Editing a nanobody against a bacterial CinA family protein

Target, a CinA family protein or one domain of it: MDELVKKLIANNLTIASCESLTGGLFAASLTKVSGVSKVYKGSLITYQNDAKIRLLGLFNEEIGRYGVISEYTASFMALKTKELLDVDIALSFTGNAGPDTLEGKKVGLVYIGICIKDKIKVFECNFNGNRDEIRNQSIDFAKKILLDYLSGKDLI

Starting nanobody, numbered sequentially along the chain: QVQLVETGGGLVQAGGSLRLSCAASGSTLGNYFMGWFRQAPGKEREFVATIYWKFDFTYYADSVKGRFTISRDNGKNMVYLQMHSLKPEDTAIYYCAAGRFGGLVSPSTVTYWGQGTQVTVSS

Structure prediction before any mutation:
């Protein structure tokens, strides 16, 4: 996280997250870094469906049609967080950390969204391991993708 | 108040292409989704495609993925639906739509409807 925060500061880029399965773990990992308040604005923790409805404006019909573990919901979470917090970069994390299946979807299925400028990219990830390992892999994946972007790679 | 006017409908042979346009006027579209729904005879209005006005976020019904492309021109307040590889099953009245709530993938979230434009695909 130190390298990520350093690069965000150097590029004068602000960041926020919308976290479901990760429950704020990205935010907690990021805020361990001294000076992070220069770039980190905050996060929305949308753990339950009702929190996604109330905080983001997602509708029940959309949840029924696409589910919350989906490319659609990950995209919606990222774009609304970027809008609401007025940041340069917004992340979203929605998926199944286990131990039970959810929406008929297997444990370890995680959608990670990234909204930068006027573009959104969603990564469909299939992580292995227990609940903690899936949550940590989600954070590590997002960090890797952000570092790649900041080194000049084209995400979209 | 937002007013939506569709153009570009017509008759086309199967496999052909058609481009629909939607001119939006009135209020600022800042936090709006814009999109297209369609209604075939005897059926309910169904979602086709949506685009967020602020960002290049798009989403498509499964039946049109890879064949239809939604785009926008913010300077002209226009939304477009480029249709390729048209099938007789695409025959419908196509409605431009706008709304602030959800991703505009359900008729229930639409705030403003256009009057519709007929697309007819002959076999």

All structures and binding changes were predicted computationally, and none was confirmed by measurement.

The first candidate made the edit F55T in the binder's CDR2, and its predicted affinity was essentially unaltered. F55 had rested against target L79, K82, C115 and D118, whereas threonine reached only D118. Binder D56 gained a hydrogen bond to the target's I120 backbone, and binder S108 lost one to target E61. The large ring seemed dispensable, but the starting design stayed.

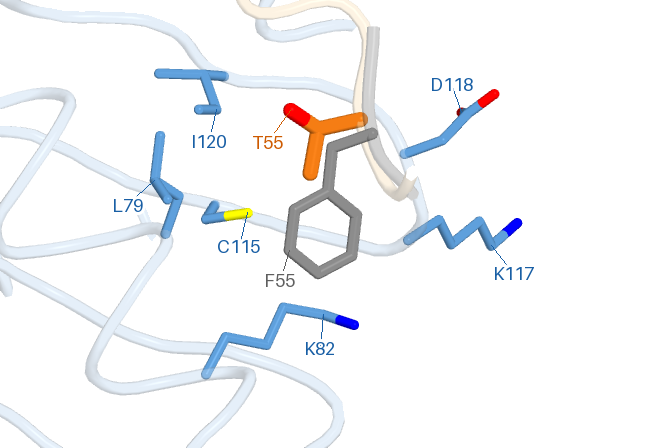
F55T near target L79, K82, C115 and D118, with the old side chain gray, the new one orange and target residues blue. These views use one predicted model apiece and draw its polar contacts as dashes; the text counts only contacts that most of the models share.

Modelling T109R in CDR3 suggested poorer binding. Threonine had lain against target F59. The arginine candidate could not be placed reliably, leaving the cause unclear, and it was dropped.

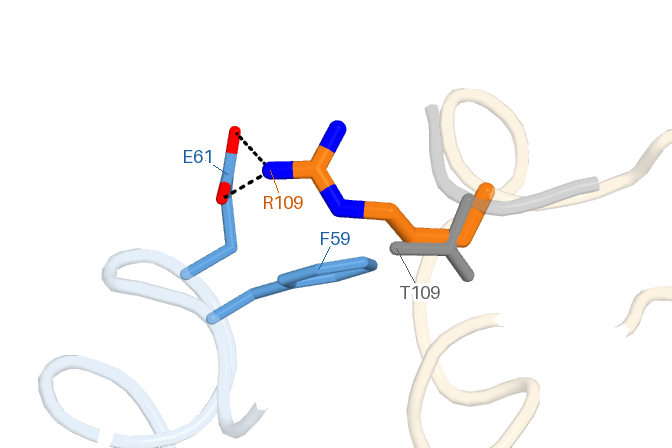
T109R beside target F59 and E61.

Judged against the starting design, K54N, F55T and S106F together conferred improved predicted binding. CDR2 position 54 only grazed target D118 either way, and T55 behaved as before. In CDR3, F106 traded serine's hydrogen bond to target E61 for broader contact with E61, E62 and R65. A ring covering the carbon stems of these charged residues plausibly helped, though the edit was not isolated. This became the best design so far.

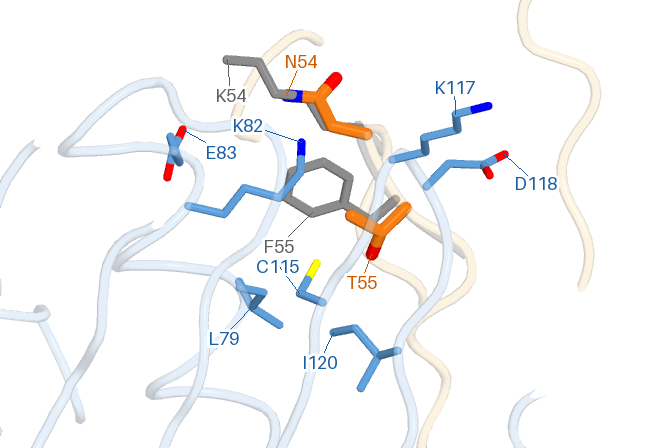
F55T and K54N near target L79, K82, C115 and D118.

Following Y59I, R100H and T109E, the complex showed impaired predicted binding. In CDR2, I59 kept target Y72 but lost Y66, while CDR3 position 100 remained marginal to target K80. E109 still met target F59 but put its negative charge near E62. Lost contact or repulsion could each have contributed, and none of the edits was kept.

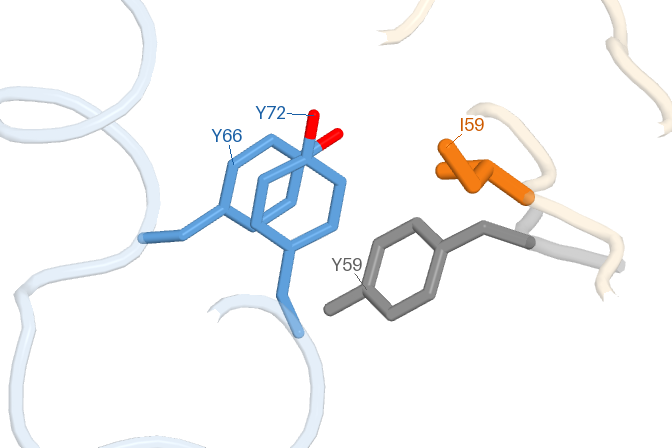
Y59I beside target Y66 and Y72.

Predicted affinity for N31G, F57Y, F106L and T109R together was severely compromised. N31 in CDR1 had hydrogen-bonded to target E83, F57 in CDR2 had nestled among target Y72, S75, L79 and I120, and the CDR3 pair had covered target F59, E61, E62 and R65. No dependable complex emerged to separate their effects, and the candidate was discarded.

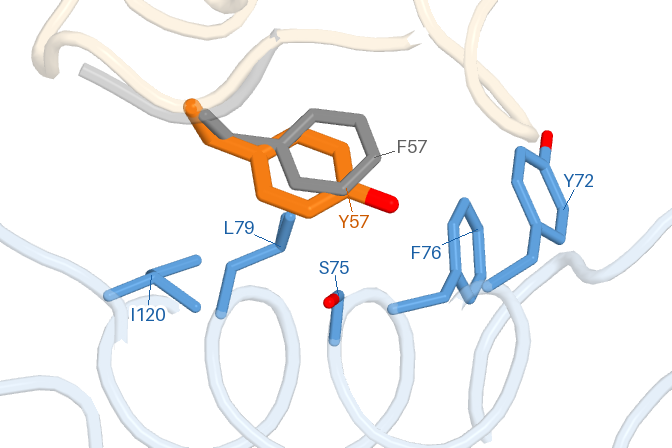
F57Y, laid onto the earlier design's pose, among target Y72, S75, F76, L79 and I120.

Modelling F106G suggested far poorer binding. Glycine removed the ring that had covered target E61, E62 and R65, and the binder's placement became uncertain. Lost surface and a looser loop were both plausible causes. F106 stayed.

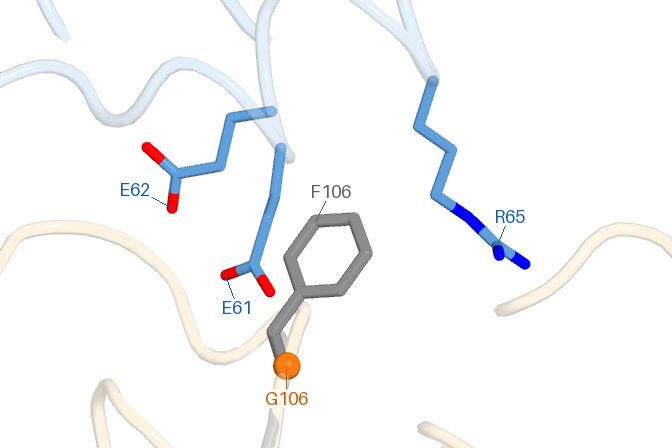
F106G beside target E61, E62 and R65.

Against the best design so far, V105T in CDR3 conferred improved predicted binding. Valine had touched target E62, Y66 and Y72. Similarly shaped threonine kept both tyrosine contacts and formed hydrogen bonds to E62 and, through its backbone, to target R65. A hydroxyl probably suited the neighbouring carboxylate better than a methyl did. The edit was carried forward.

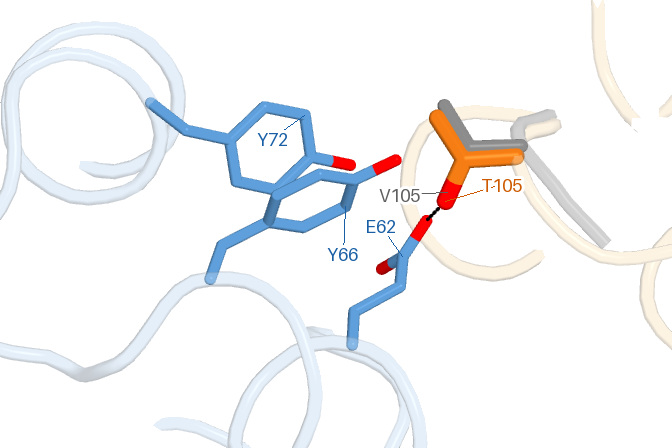
V105T among target E62, Y66 and Y72.

After F33S in CDR1, the complex showed greatly impaired predicted binding. F33 had leaned on target F76, and with serine no trustworthy arrangement was found. A small polar residue presumably could not replace that aromatic contact, and F33 was retained.

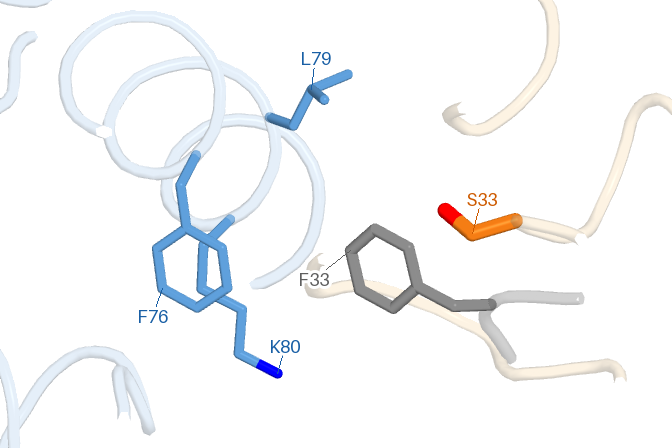
F33S near target F76, L79 and K80.

Predicted affinity for Y59L was improved. Like tyrosine, leucine touched both target Y66 and Y72, whereas the earlier isoleucine had reached only Y72. Binder T55 gained contact with target L79, and binder T105 lost contact with Y72. An aromatic ring seemed unnecessary here, although the contacts did not clearly explain the gain. This became the best design so far.

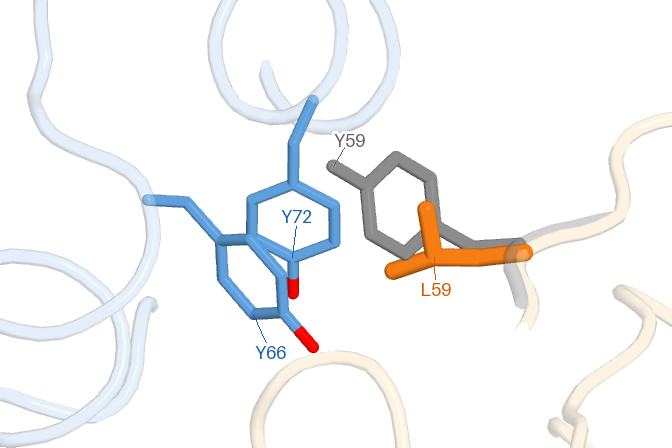
Y59L beside target Y66 and Y72.

Modelling T55V, F57I and G102A together suggested much poorer binding. T55 had touched target L79 and D118, F57 had occupied the largely hydrophobic patch between target Y72 and I120, and G102 in CDR3 had formed a backbone hydrogen bond with target G57. Without a reliable structure, no single edit could be blamed, and all were dropped.

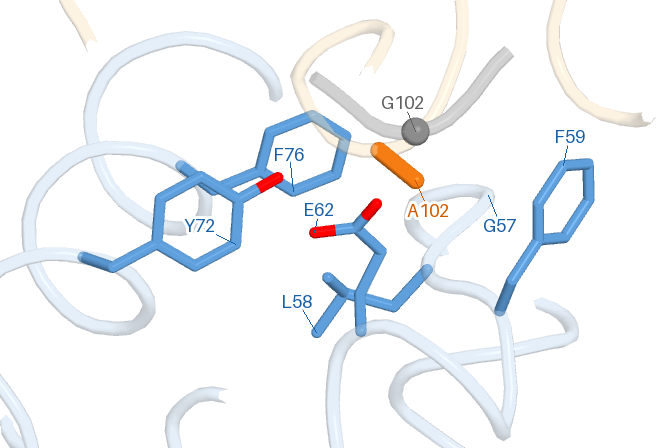
G102A near target G57, F59, E62 and F76.

Compared with the best design so far, V110A conferred no appreciable change in predicted binding. Neither residue at this CDR3 position made lasting contact with the target, which probably explained the indifference. Valine stayed.

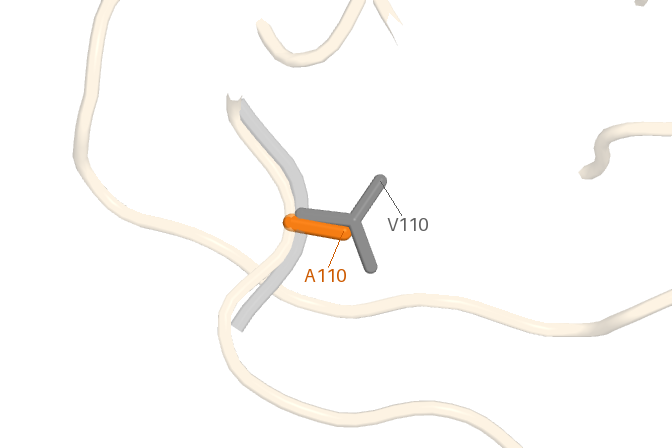
V110A, with no target residue close enough to be drawn.

Following G103I in CDR3, the complex showed greatly impaired predicted binding. Glycine's backbone had hydrogen-bonded to target E62 and Y72. Isoleucine kept only the E62 bond and pressed against target Y72 and F76. Binder F57 and L59 both lost Y72, and binder Y52 lost its hydrogen bond to target E83. The added bulk appeared to displace its neighbours, and G103 was retained.

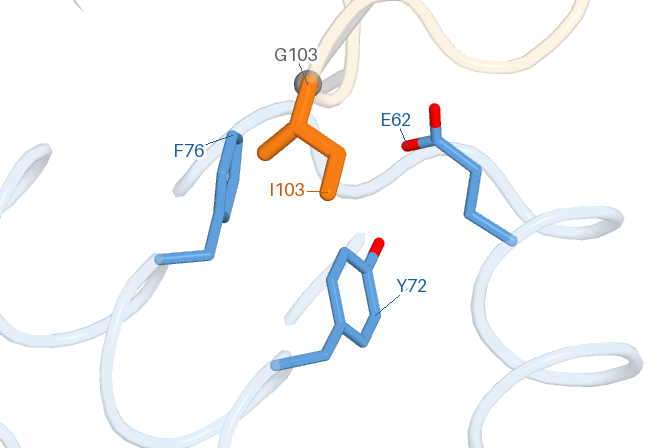
G103I among target E62, Y72 and F76.

Predicted affinity for G30S, G99N, F101G and T109K together was improved. S30 in CDR1 made no lasting contact, and N99 in CDR3 only brushed target F59. Position 101 exchanged its contact with F59 for a backbone hydrogen bond to target K80, while K109 kept F59 and formed a salt bridge with target E61. Binder T105 regained target Y72, but hydrogen bonds from binder N31 and Y52 to target E83, and from binder G102 to target G57, disappeared. The salt bridge may have helped, though arginine's earlier result argued against charge alone sufficing. All four edits were carried forward.

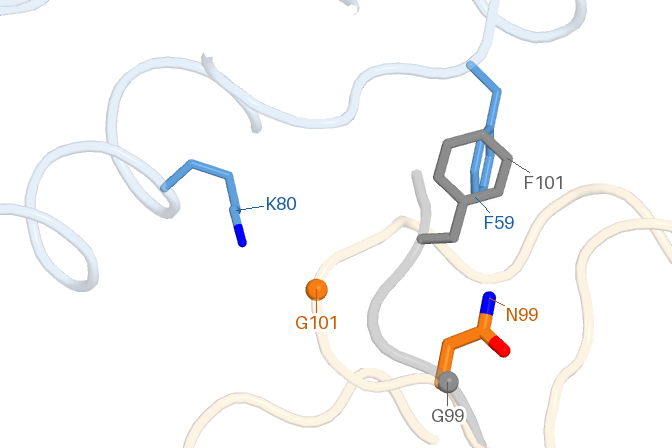
F101G and G99N near target F59 and K80, with the old binder laid onto the new pose.

Modelling Y52H, D56S, G101D and F106Y together suggested far poorer binding. In CDR2, H52 still touched target L79, while S56 kept the hydrogen bonds to target D118 and I120 but lost K119. D101 lacked glycine's bond to target K80. Y106 bonded to the target's E61 backbone but lost R65, and binder T105 lost target R65 and Y72. The losses could not be apportioned, and the candidate was discarded.

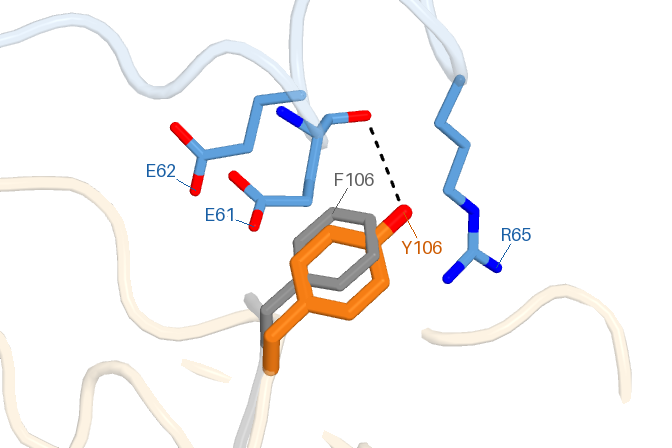
F106Y beside target E61, E62 and R65.

Judged against the best design so far, F33V, T55R and G101V conferred sharply diminished predicted binding. The original residues had engaged target F76, L79, D118 and K80. The candidate had no credible placement, so the cause remained unresolved, and it was dropped.

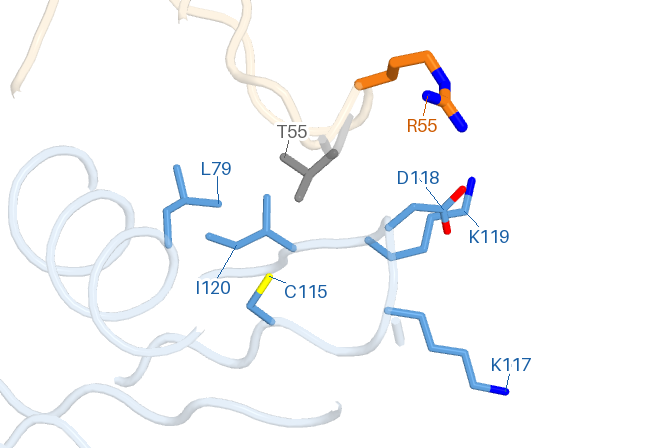
T55R, laid onto the earlier design's pose, near target L79, C115, D118 and K119.

After D56Y, the complex showed impaired predicted binding. Tyrosine preserved the backbone hydrogen bond with target D118 but lost the K119 contact and the bond to I120. Binder F33 also lost target L79, and new contacts from binder N31 and T55 evidently did not compensate. A short, acidic residue seemed better suited beside this lysine and exposed backbone, and D56 stayed.

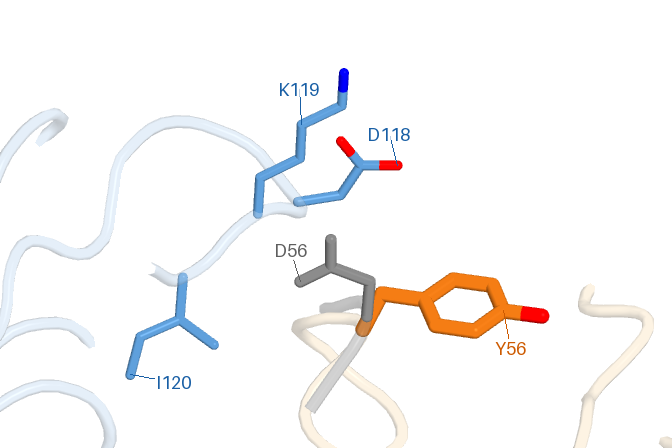
D56Y beside target D118, K119 and I120.

Predicted affinity for F106H was severely compromised. The smaller, more polar ring only skimmed target E61 and lost E62 and R65. Binder T105 lost target R65, Y66 and Y72, suggesting that phenylalanine had also steadied its neighbour. The edit was not kept.

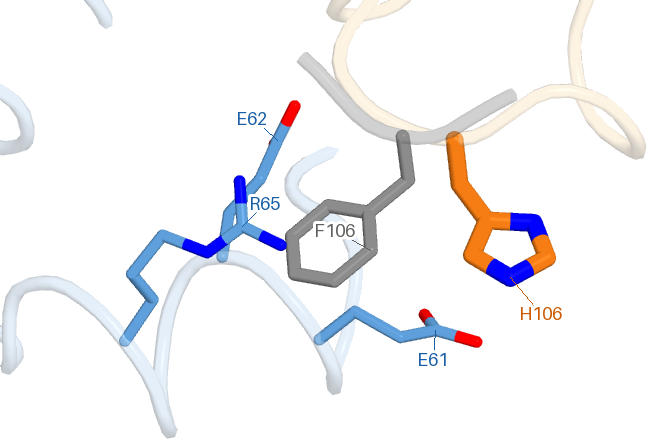
F106H beside target E61, E62 and R65.

The best design overall carried G30S, K54N, F55T, Y59L, G99N, F101G, V105T, S106F and T109K. It had a confidently modelled interface and was predicted to bind far better than the starting nanobody.

Final sequence: QVQLVETGGGLVQAGGSLRLSCAASGSTLSNYFMGWFRQAPGKEREFVATIYWNTDFTLYADSVKGRFTISRDNGKNMVYLQMHSLKPEDTAIYYCAANRGGGLTFPSKVTYWGQGTQVTVSS

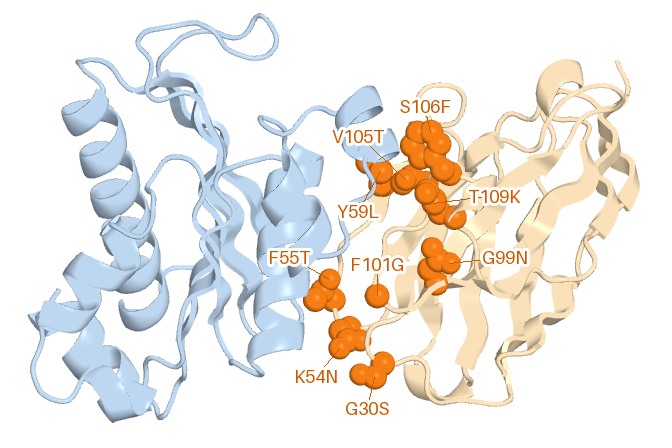
The whole final complex, with the target pale blue, the binder pale orange and side chains that differ from the start as orange spheres.

The predictions favored hydrophobic cover over the target's helical face: binder F33 on target F76 and L79, and binder L59 on target Y66 and Y72. Binder F57 also spanned target Y72, S75, L79 and I120, though it was never edited alone. Along the target's D118 to I120 stretch, they favored aspartate at binder position 56, while position 55 needed no large ring.

Around the target's charged E61, E62 and R65, the predictions favored phenylalanine at binder position 106, a small hydrogen-bonding threonine at 105 and glycine at 103. Binder G101 and K109 were favored only as part of a group. Changes to avoid were serine at binder position 33, tyrosine at 56, bulk at 103, glycine or histidine at 106, and arginine or possibly an acidic residue at 109.